Changing a nanobody against a Streptomyces tautomerase-domain protein

The target is a 4-oxalocrotonate tautomerase domain-containing protein from Streptomyces.

Target sequence: MPHFTVHISEAALDETAEEGLIRRLADAVGSVYGKQFSRLVAVDLIGIPQRRRGIGGKPTDHLAPNITLSLREAAYRHPDVPNAPARLITAITDAVADVLGEQTREQVTVGLLSVPEGRSGTGGRVA

Starting nanobody, numbered sequentially along the chain: EVQLVESGGGLVQAGGSLRLSCVASGISIANSIMAWYRQPPGNERDWVATIYGTITLYADSVKGRFTVSRDNAKNTLYLQMNSLEPEDTATYYCWDFDHAIWGQGTLVTVSS

Predicted structure:
């Protein structure tokens, strides 16, 4: 249900970075909502090869990490979890910087997406 | 009106069993992260169990004794509690993470 999509340079992904990102992003969600939530987080790592990101109409070799988290909208306004969006952005950024190095912190972008009621499905059924 | 309503609490002897129910109305729980929490007298709420799809997670203190389950046709969450101990005495709460709502609680008292 909590689901990360990570777009990052293919060159930045090795076994250590892959394992670190998967674990630390899951723990970032757990730090906001409770430790048990770390075990419910899905993480997809999508490596972008050289020349497959374009900026200003030109391919580029520099690929800053882009992190997207999808939750139901109510999770961002949870009454027992004040300031959840800001806390998530901070925790996610910290997780990426801890794995990839502090020099990446200022380049990390985080998007928090919400899934409205009636817009999630499993097995072909709205849930 | 969106709500969760727990039932099935009561007094039970140590070693006994009890099944709690949480009926949801105004929402579907079929694809929600649902949980049971408990609040022992004079203490904070503690996490007990979580269910999402086929995934079930348990606190160490209840693992092997408690089973969380869901009946989608009845829109109901269950907690089967076996081998109850006096330390299990608490008010038990149903929680829906995806809709950010709590039930009212049902009291379980385990006597020695």
């Amino acid at each position: 249900m909590p689901h990360f999509t990570v777009h990052i340079s293919e060159a930045a992904l090795d076994e250590t970075a892959e394992e670190g990102l998967i674990r630390r992003l899951a723990d970032a969600v757990g730090s906001v909502y409770g430790k048990q939530f770390s075990r419910l987080v899905a993480v997809d790592l999508i490596g972008i090869p050289q020349r497959r990101r374009g900026i200003g109409g030109k391919p580029t070799d520099h690929l800053a990490p882009n992190i997207t988290l999808s939750l139901r909208e109510a999770a961002y306004r949870h009454p027992d979890v004040p300031n959840a969006p800001a806390r998530l952005i901070t925790a996610i950024t910290d997780a990426v910087a801890d794995v990839l190095g502090e020099q990446t912190r200022e380049q990390v972008t985080v998007g928090l997406l919400s899934v409205p009621e009636g817009r999630s499905g499993t097995g072909g059924r709205v849930a | 009106e969106v709500q969760l309503v727990e039932s099935g609490g009561g007094l039970v002897q140590a070693g006994g069993s009890l099944r709690l129910s949480c009926v949801a109305s105004g929402i579907s729980i079929a694809n929600s992260i649902m949980a049971w929490y408990r609040q022992p007298p004079g203490n904070e709420r503690d996490w007990v169990a979580t269910i999402y799809g086929t995934i079930t997670l348990y606190a160490d203190s209840v693992k092997g004794r408690f089973t969380v389950s869901r009946d989608n046709a009845k829109n109901t969450l269950y907690l089967q509690m076996n081998s109850l101990e006096p330390e299990d005495t608490a008010t038990y709460y149903c929680w829906d993470f995806d809709h950010a709502i709590w039930g009212q609680g049902t009291l379980v008292t385990v006597s020695s």

All structures here are computed, and every statement about binding comes from a prediction of the interface, with nothing measured.

1. The first mutant changes the nanobody's His99 to Asn, in CDR3, and predicted binding is weaker. The histidine forms a hydrogen bond with the target's Glu117, while the shorter asparagine finds no lasting partner. The nanobody's Trp95 also loses hold of target His78, and new hydrogen bonds elsewhere apparently do not compensate. The starting sequence remains the working design.

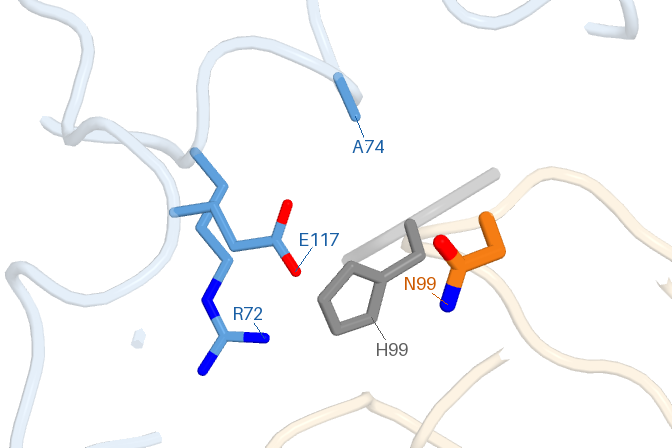
His99 to Asn near target Arg72, Ala74 and Glu117, with the old side chain in gray, the new one in orange and target residues in blue. Dashes in these pictures mark polar contacts in a single prediction; the text goes by what most predictions agree on, which may be fewer bonds.

2. Two CDR1 replacements come together, Ala30 to Arg and Asn31 to Asp, and predicted affinity rises. Where the alanine had no stable contact, Arg30 lies against the target's Arg125, despite their like charges. Asp31 touches target Ala127 as the asparagine did, and its negative charge may suit this arginine-bearing stretch. Neither replacement can be credited alone, and both enter the working design.

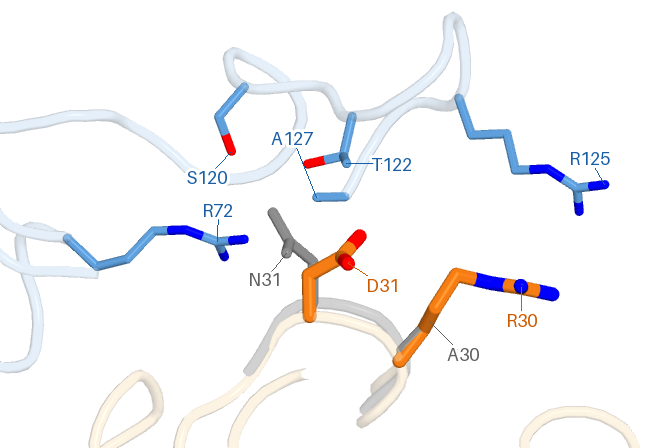
Ala30 to Arg and Asn31 to Asp, with target Arg72, Thr122, Arg125 and Ala127.

3. Ser32 to Asp, also in CDR1, is favored by the calculation. The serine makes no consistent contact, but the aspartate forms a salt bridge with the target's Arg72. Pairing an idle position with an opposite charge is the likely source of the gain, and Asp32 is carried forward.

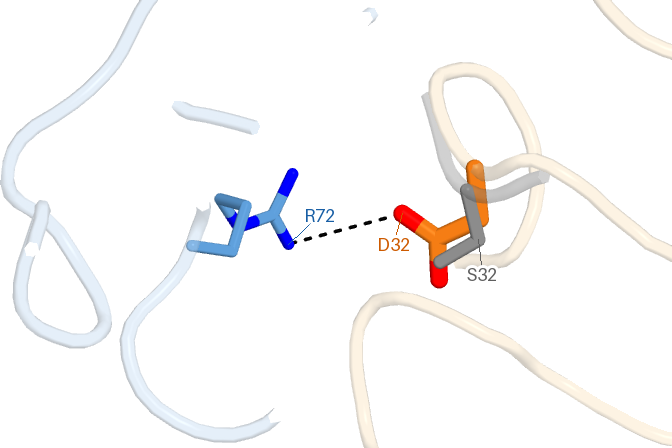
Ser32 to Asp, with target Arg72.

4. With the nanobody's Asp32 changed to Val, predicted affinity falls sharply. Valine is uncharged, so the salt bridge to target Arg72 disappears and nothing takes its place. Together with the serine result, this suggests that the carboxylate is what matters here. Asp32 stays.

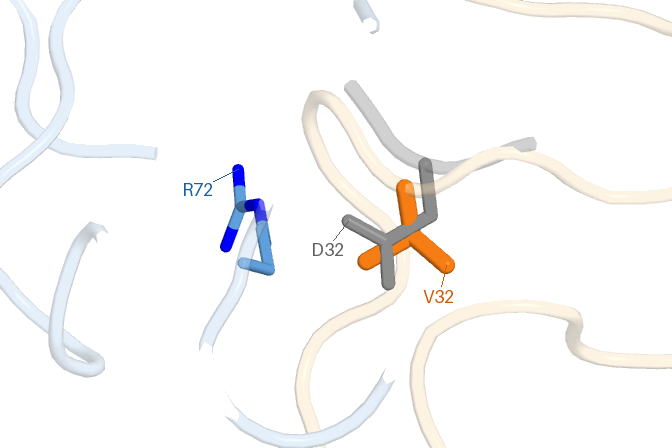
Asp32 to Val, with target Arg72.

5. In CDR2, Ile55 to Lys makes predicted binding much weaker. The isoleucine rests against the target's Leu40, one hydrocarbon side chain on another. The mutant cannot be placed reliably on the target, so its contacts are unknown, but a positive charge plausibly fits poorly beside that leucine and the neighboring Arg39. The working design keeps Ile55.

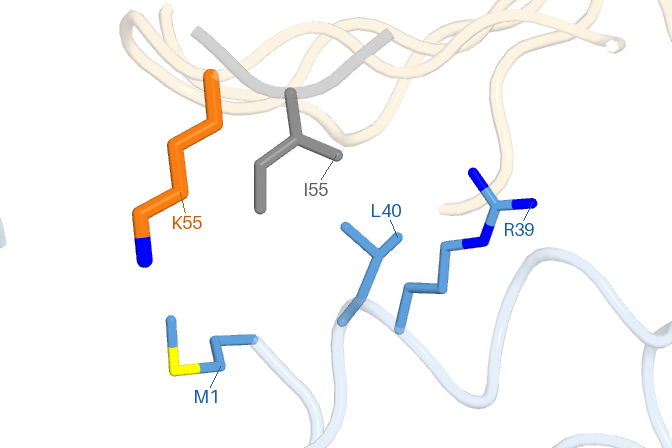
Ile55 to Lys, with target Met1, Arg39 and Leu40.

6. Phe97 to Tyr, in CDR3, is strongly disfavored by the calculation. The phenylalanine sits among the target's Tyr33, Phe37 and Ala75, all in helices, and the mutant yields no trustworthy model of the complex. Tyrosine adds only a hydroxyl, which this largely nonpolar site may lack the room or the partner to accommodate. Phe97 is retained.

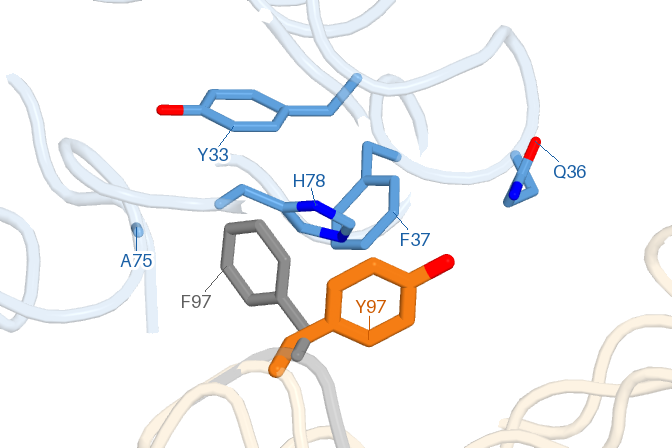
Phe97 to Tyr, with target Tyr33, Phe37, Ala75 and His78.

7. This mutant combines Asp31 to Phe in CDR1 with Leu57 to Glu in CDR2, and predicted affinity drops steeply. In the working design, Asp31 now makes a salt bridge with target Arg125 and touches Ala127, while Leu57 lies across target Gln36, Arg39 and Leu40. The mutant's placement is too uncertain to interpret. Losing the charge pair or the nonpolar contact could be responsible, and neither replacement is kept.

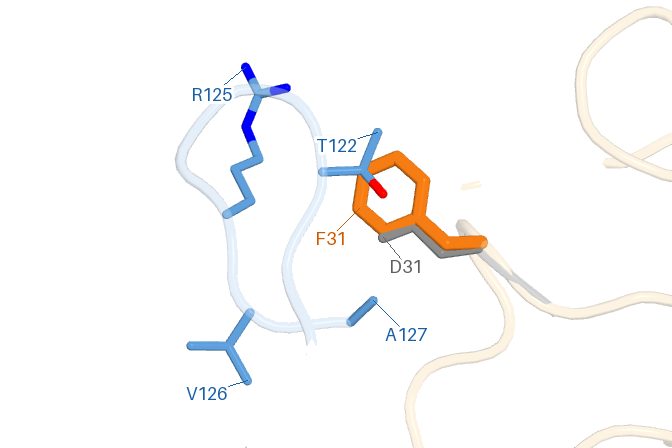
Asp31 to Phe, with target Thr122, Arg125, Val126 and Ala127.

8. Changing Ile33 to Lys in CDR1 gives far weaker predicted binding. The isoleucine nestles against the target's Phe37 and Leu40, and with lysine the calculation settles on no dependable arrangement. Burying a charge against these two hydrophobic residues is probably costly, and Ile33 remains.

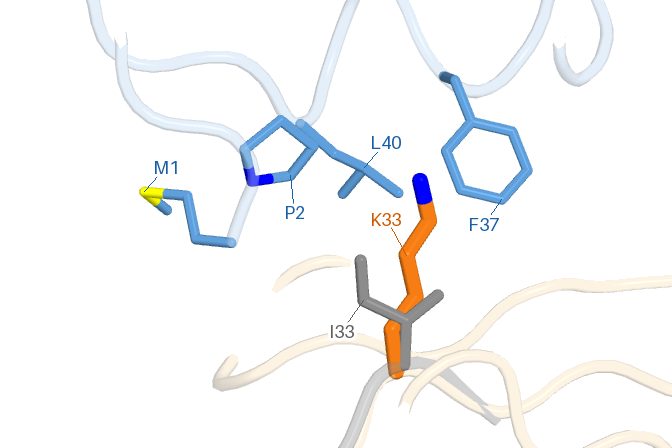
Ile33 to Lys, with the mutant laid onto the earlier design's pose near target Met1, Pro2, Phe37 and Leu40.

9. Asp98 to Glu lengthens a CDR3 side chain by one carbon, and the calculation disfavors it heavily. Both acids touch the target's Arg72, and the only contact lost is between the nanobody's Leu57 and target Gln36. The contacts do not explain so large a decline. The working design stays with aspartate.

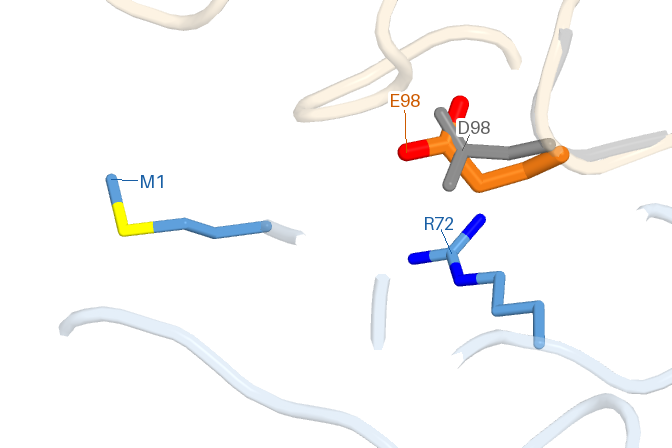
Asp98 to Glu, with target Met1 and Arg72.

10. For Ala100 to Ser, in CDR3, predicted affinity falls a long way. Serine touches the target's Ala74 and His78 just as alanine does, though the nanobody's Trp102 no longer leans on target Asp80. A hydroxyl may be unwelcome in this spot, but the contacts say little about the size of the loss. Ala100 is kept.

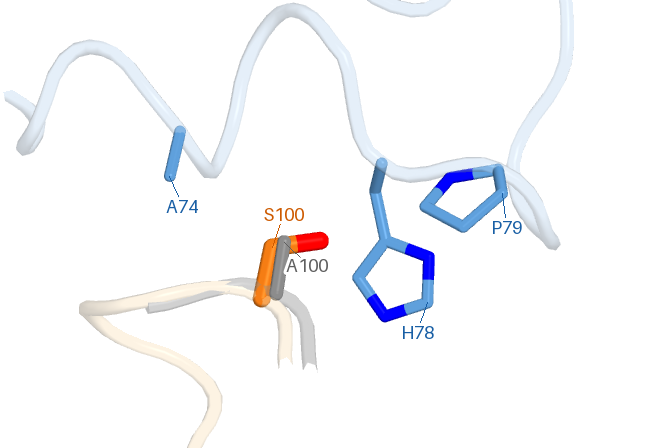
Ala100 to Ser, with target Ala74, His78 and Pro79.

11. Tyr52 to Phe in CDR2 is paired with Phe97 to Trp in CDR3, and predicted binding is much weaker. Each new ring touches more of the target, with Phe52 adding Leu40 to Met1, and Trp97 adding His78 to Tyr33, Phe37 and Ala75. However, the hydrogen bonds from the nanobody's Trp95 to target His78 and from its His99 to target Glu117 both vanish. The bulkier tryptophan may displace CDR3, although its effect cannot be separated from that of Phe52. Both replacements are dropped.

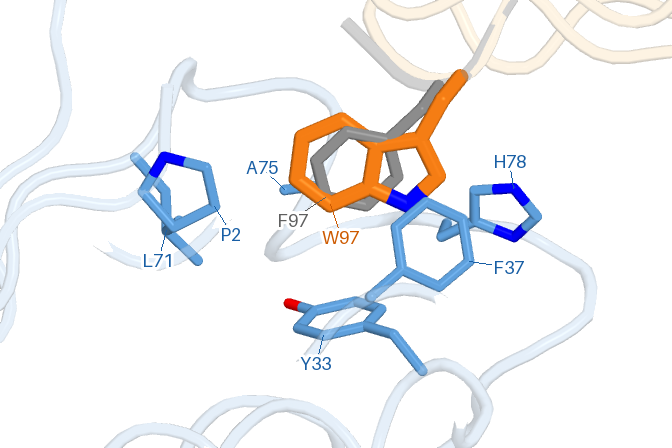
Phe97 to Trp, with target Tyr33, Phe37, Leu71, Ala75 and His78.

12. Met34 to Val, at the end of CDR1, gives stronger predicted binding. Neither side chain has a regular contact with the target, so the effect is presumably indirect, perhaps through how the loops sit. The nanobody's Asp31 shifts from target Ala127 to Thr122, and the backbone of its Phe97 gains a hydrogen bond to target His78 as Trp95 loses one. Val34 joins the working design.

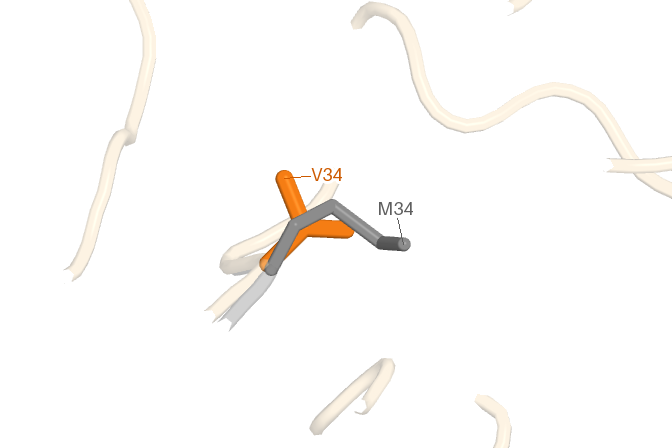
Met34 to Val, with no target residue close enough to be drawn.

13. When Leu57 to Glu in CDR2 accompanies His99 to Ser in CDR3, predicted affinity falls markedly. Glu57 gains a salt bridge with target Arg39 but gives up the leucine's contacts with Gln36 and Leu40. Ser99 loses the hydrogen bond to target Glu117 and only grazes Pro79, and the nanobody's Asp31 parts from target Arg125. One new charge pair seems insufficient to cover these losses, whichever replacement costs more. The working design is unchanged.

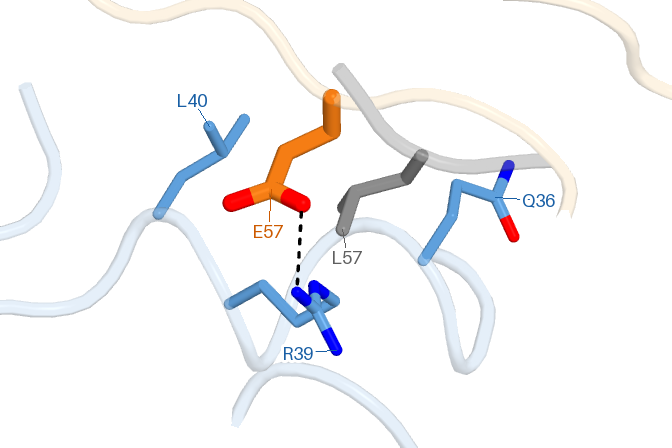
Leu57 to Glu, with target Gln36, Arg39 and Leu40.

14. Tyr52 to Phe, in CDR2, now comes with Phe97 to Tyr in CDR3, and the pair is strongly disfavored by the calculation. Phe52 again reaches target Met1 and Leu40. Tyr97 keeps target Tyr33, Phe37 and Ala75 but loses both the packing and the backbone hydrogen bond with His78. Since Tyr97 fared badly alone in mutant 6, it is the likelier cause, while Phe52 is untested by itself. Neither is adopted.

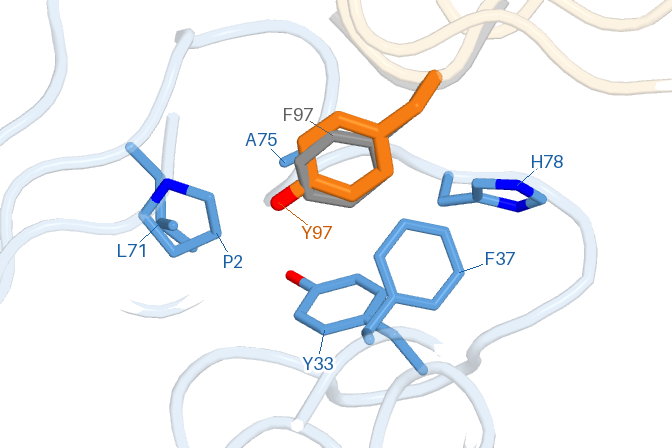
Phe97 to Tyr, with target Tyr33, Phe37, Leu71, Ala75 and His78.

15. Two CDR3 replacements, Phe97 to Leu and His99 to Asn, leave predicted binding far weaker. The smaller leucine still meets target Tyr33 and Phe37 but no longer reaches Ala75 or His78. Asn99 gives up target Glu117 and merely brushes Arg72 and Ala74. Asn99 was already unfavorable alone, and an underfilled site at 97 may add to the cost. Phe97 and His99 stay.

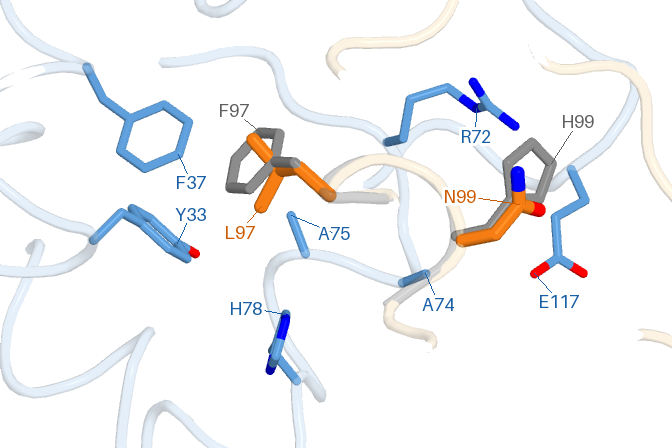
Phe97 to Leu and His99 to Asn, with target Tyr33, Phe37, Ala75, His78 and Glu117.

16. With Asp31 to Gln in CDR1, predicted affinity falls. Glutamine forms hydrogen bonds with target Thr122 and the backbone of Arg125 and touches Ala127, but the aspartate's salt bridge to Arg125 and backbone hydrogen bond to Arg72 are gone. The nanobody's Asp98 also loses its salt bridge with target Arg72, and Phe97 moves off target His78. Neutral hydrogen bonds appear to be a poor trade for charge pairing here, so Asp31 is retained.

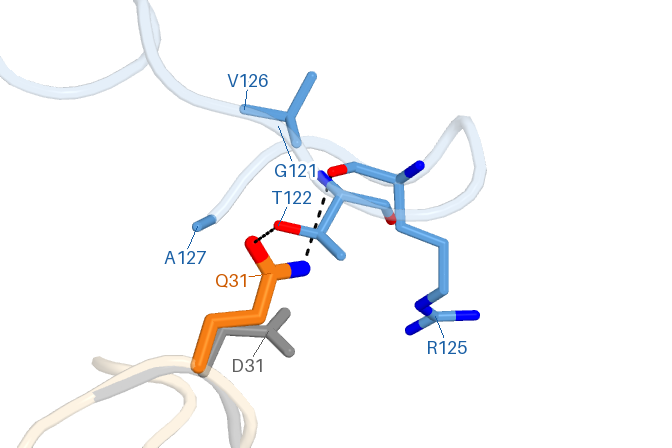
Asp31 to Gln, with target Thr122, Arg125 and Ala127.

The best design overall is the one reached with mutant 12, carrying Ala30 to Arg, Asn31 to Asp, Ser32 to Asp and Met34 to Val. Its predicted binding is much stronger than that of the starting nanobody, and its interface is modelled with confidence.

Final sequence: EVQLVESGGGLVQAGGSLRLSCVASGISIRDDIVAWYRQPPGNERDWVATIYGTITLYADSVKGRFTVSRDNAKNTLYLQMNSLEPEDTATYYCWDFDHAIWGQGTLVTVSS

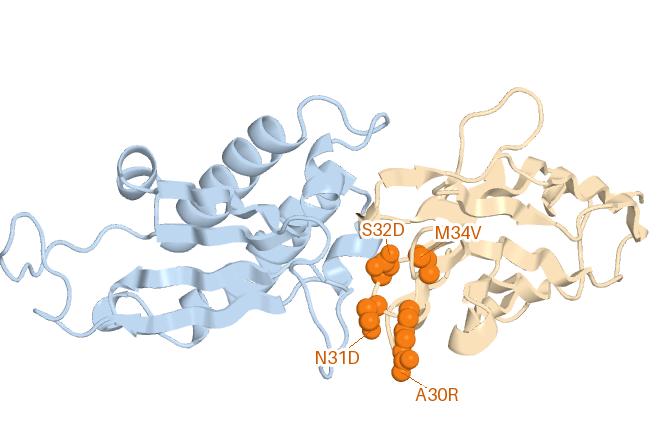
The whole final complex, with the target in pale blue, the nanobody in pale orange and the side chains that differ from the start as orange spheres.

Against this target, the predictions favor a nonpolar center with acidic residues beside it. The nanobody's Ile33, Ile55 and Leu57 cover target Leu40, while its Ile33, Trp95 and Phe97 meet target Phe37. Phenylalanine is preferred at 97 over every alternative tried, although tryptophan and leucine appear only in double mutants. For the target's arginines, the calculation favors aspartates, with Asp31 facing Arg125 and both Asp32 and Asp98 facing Arg72. It also prefers His99 for its hydrogen bond to target Glu117, a small nonpolar Ala100 beside target Ala74 and His78, and Val34 away from the interface. Arg30 is supported only in company with Asp31.

The replacements to avoid, by these predictions, are lysine at nanobody positions 33 or 55, an added hydroxyl at 97 or 100, a longer acid at 98, and loss of the negative charge at 31 or 32.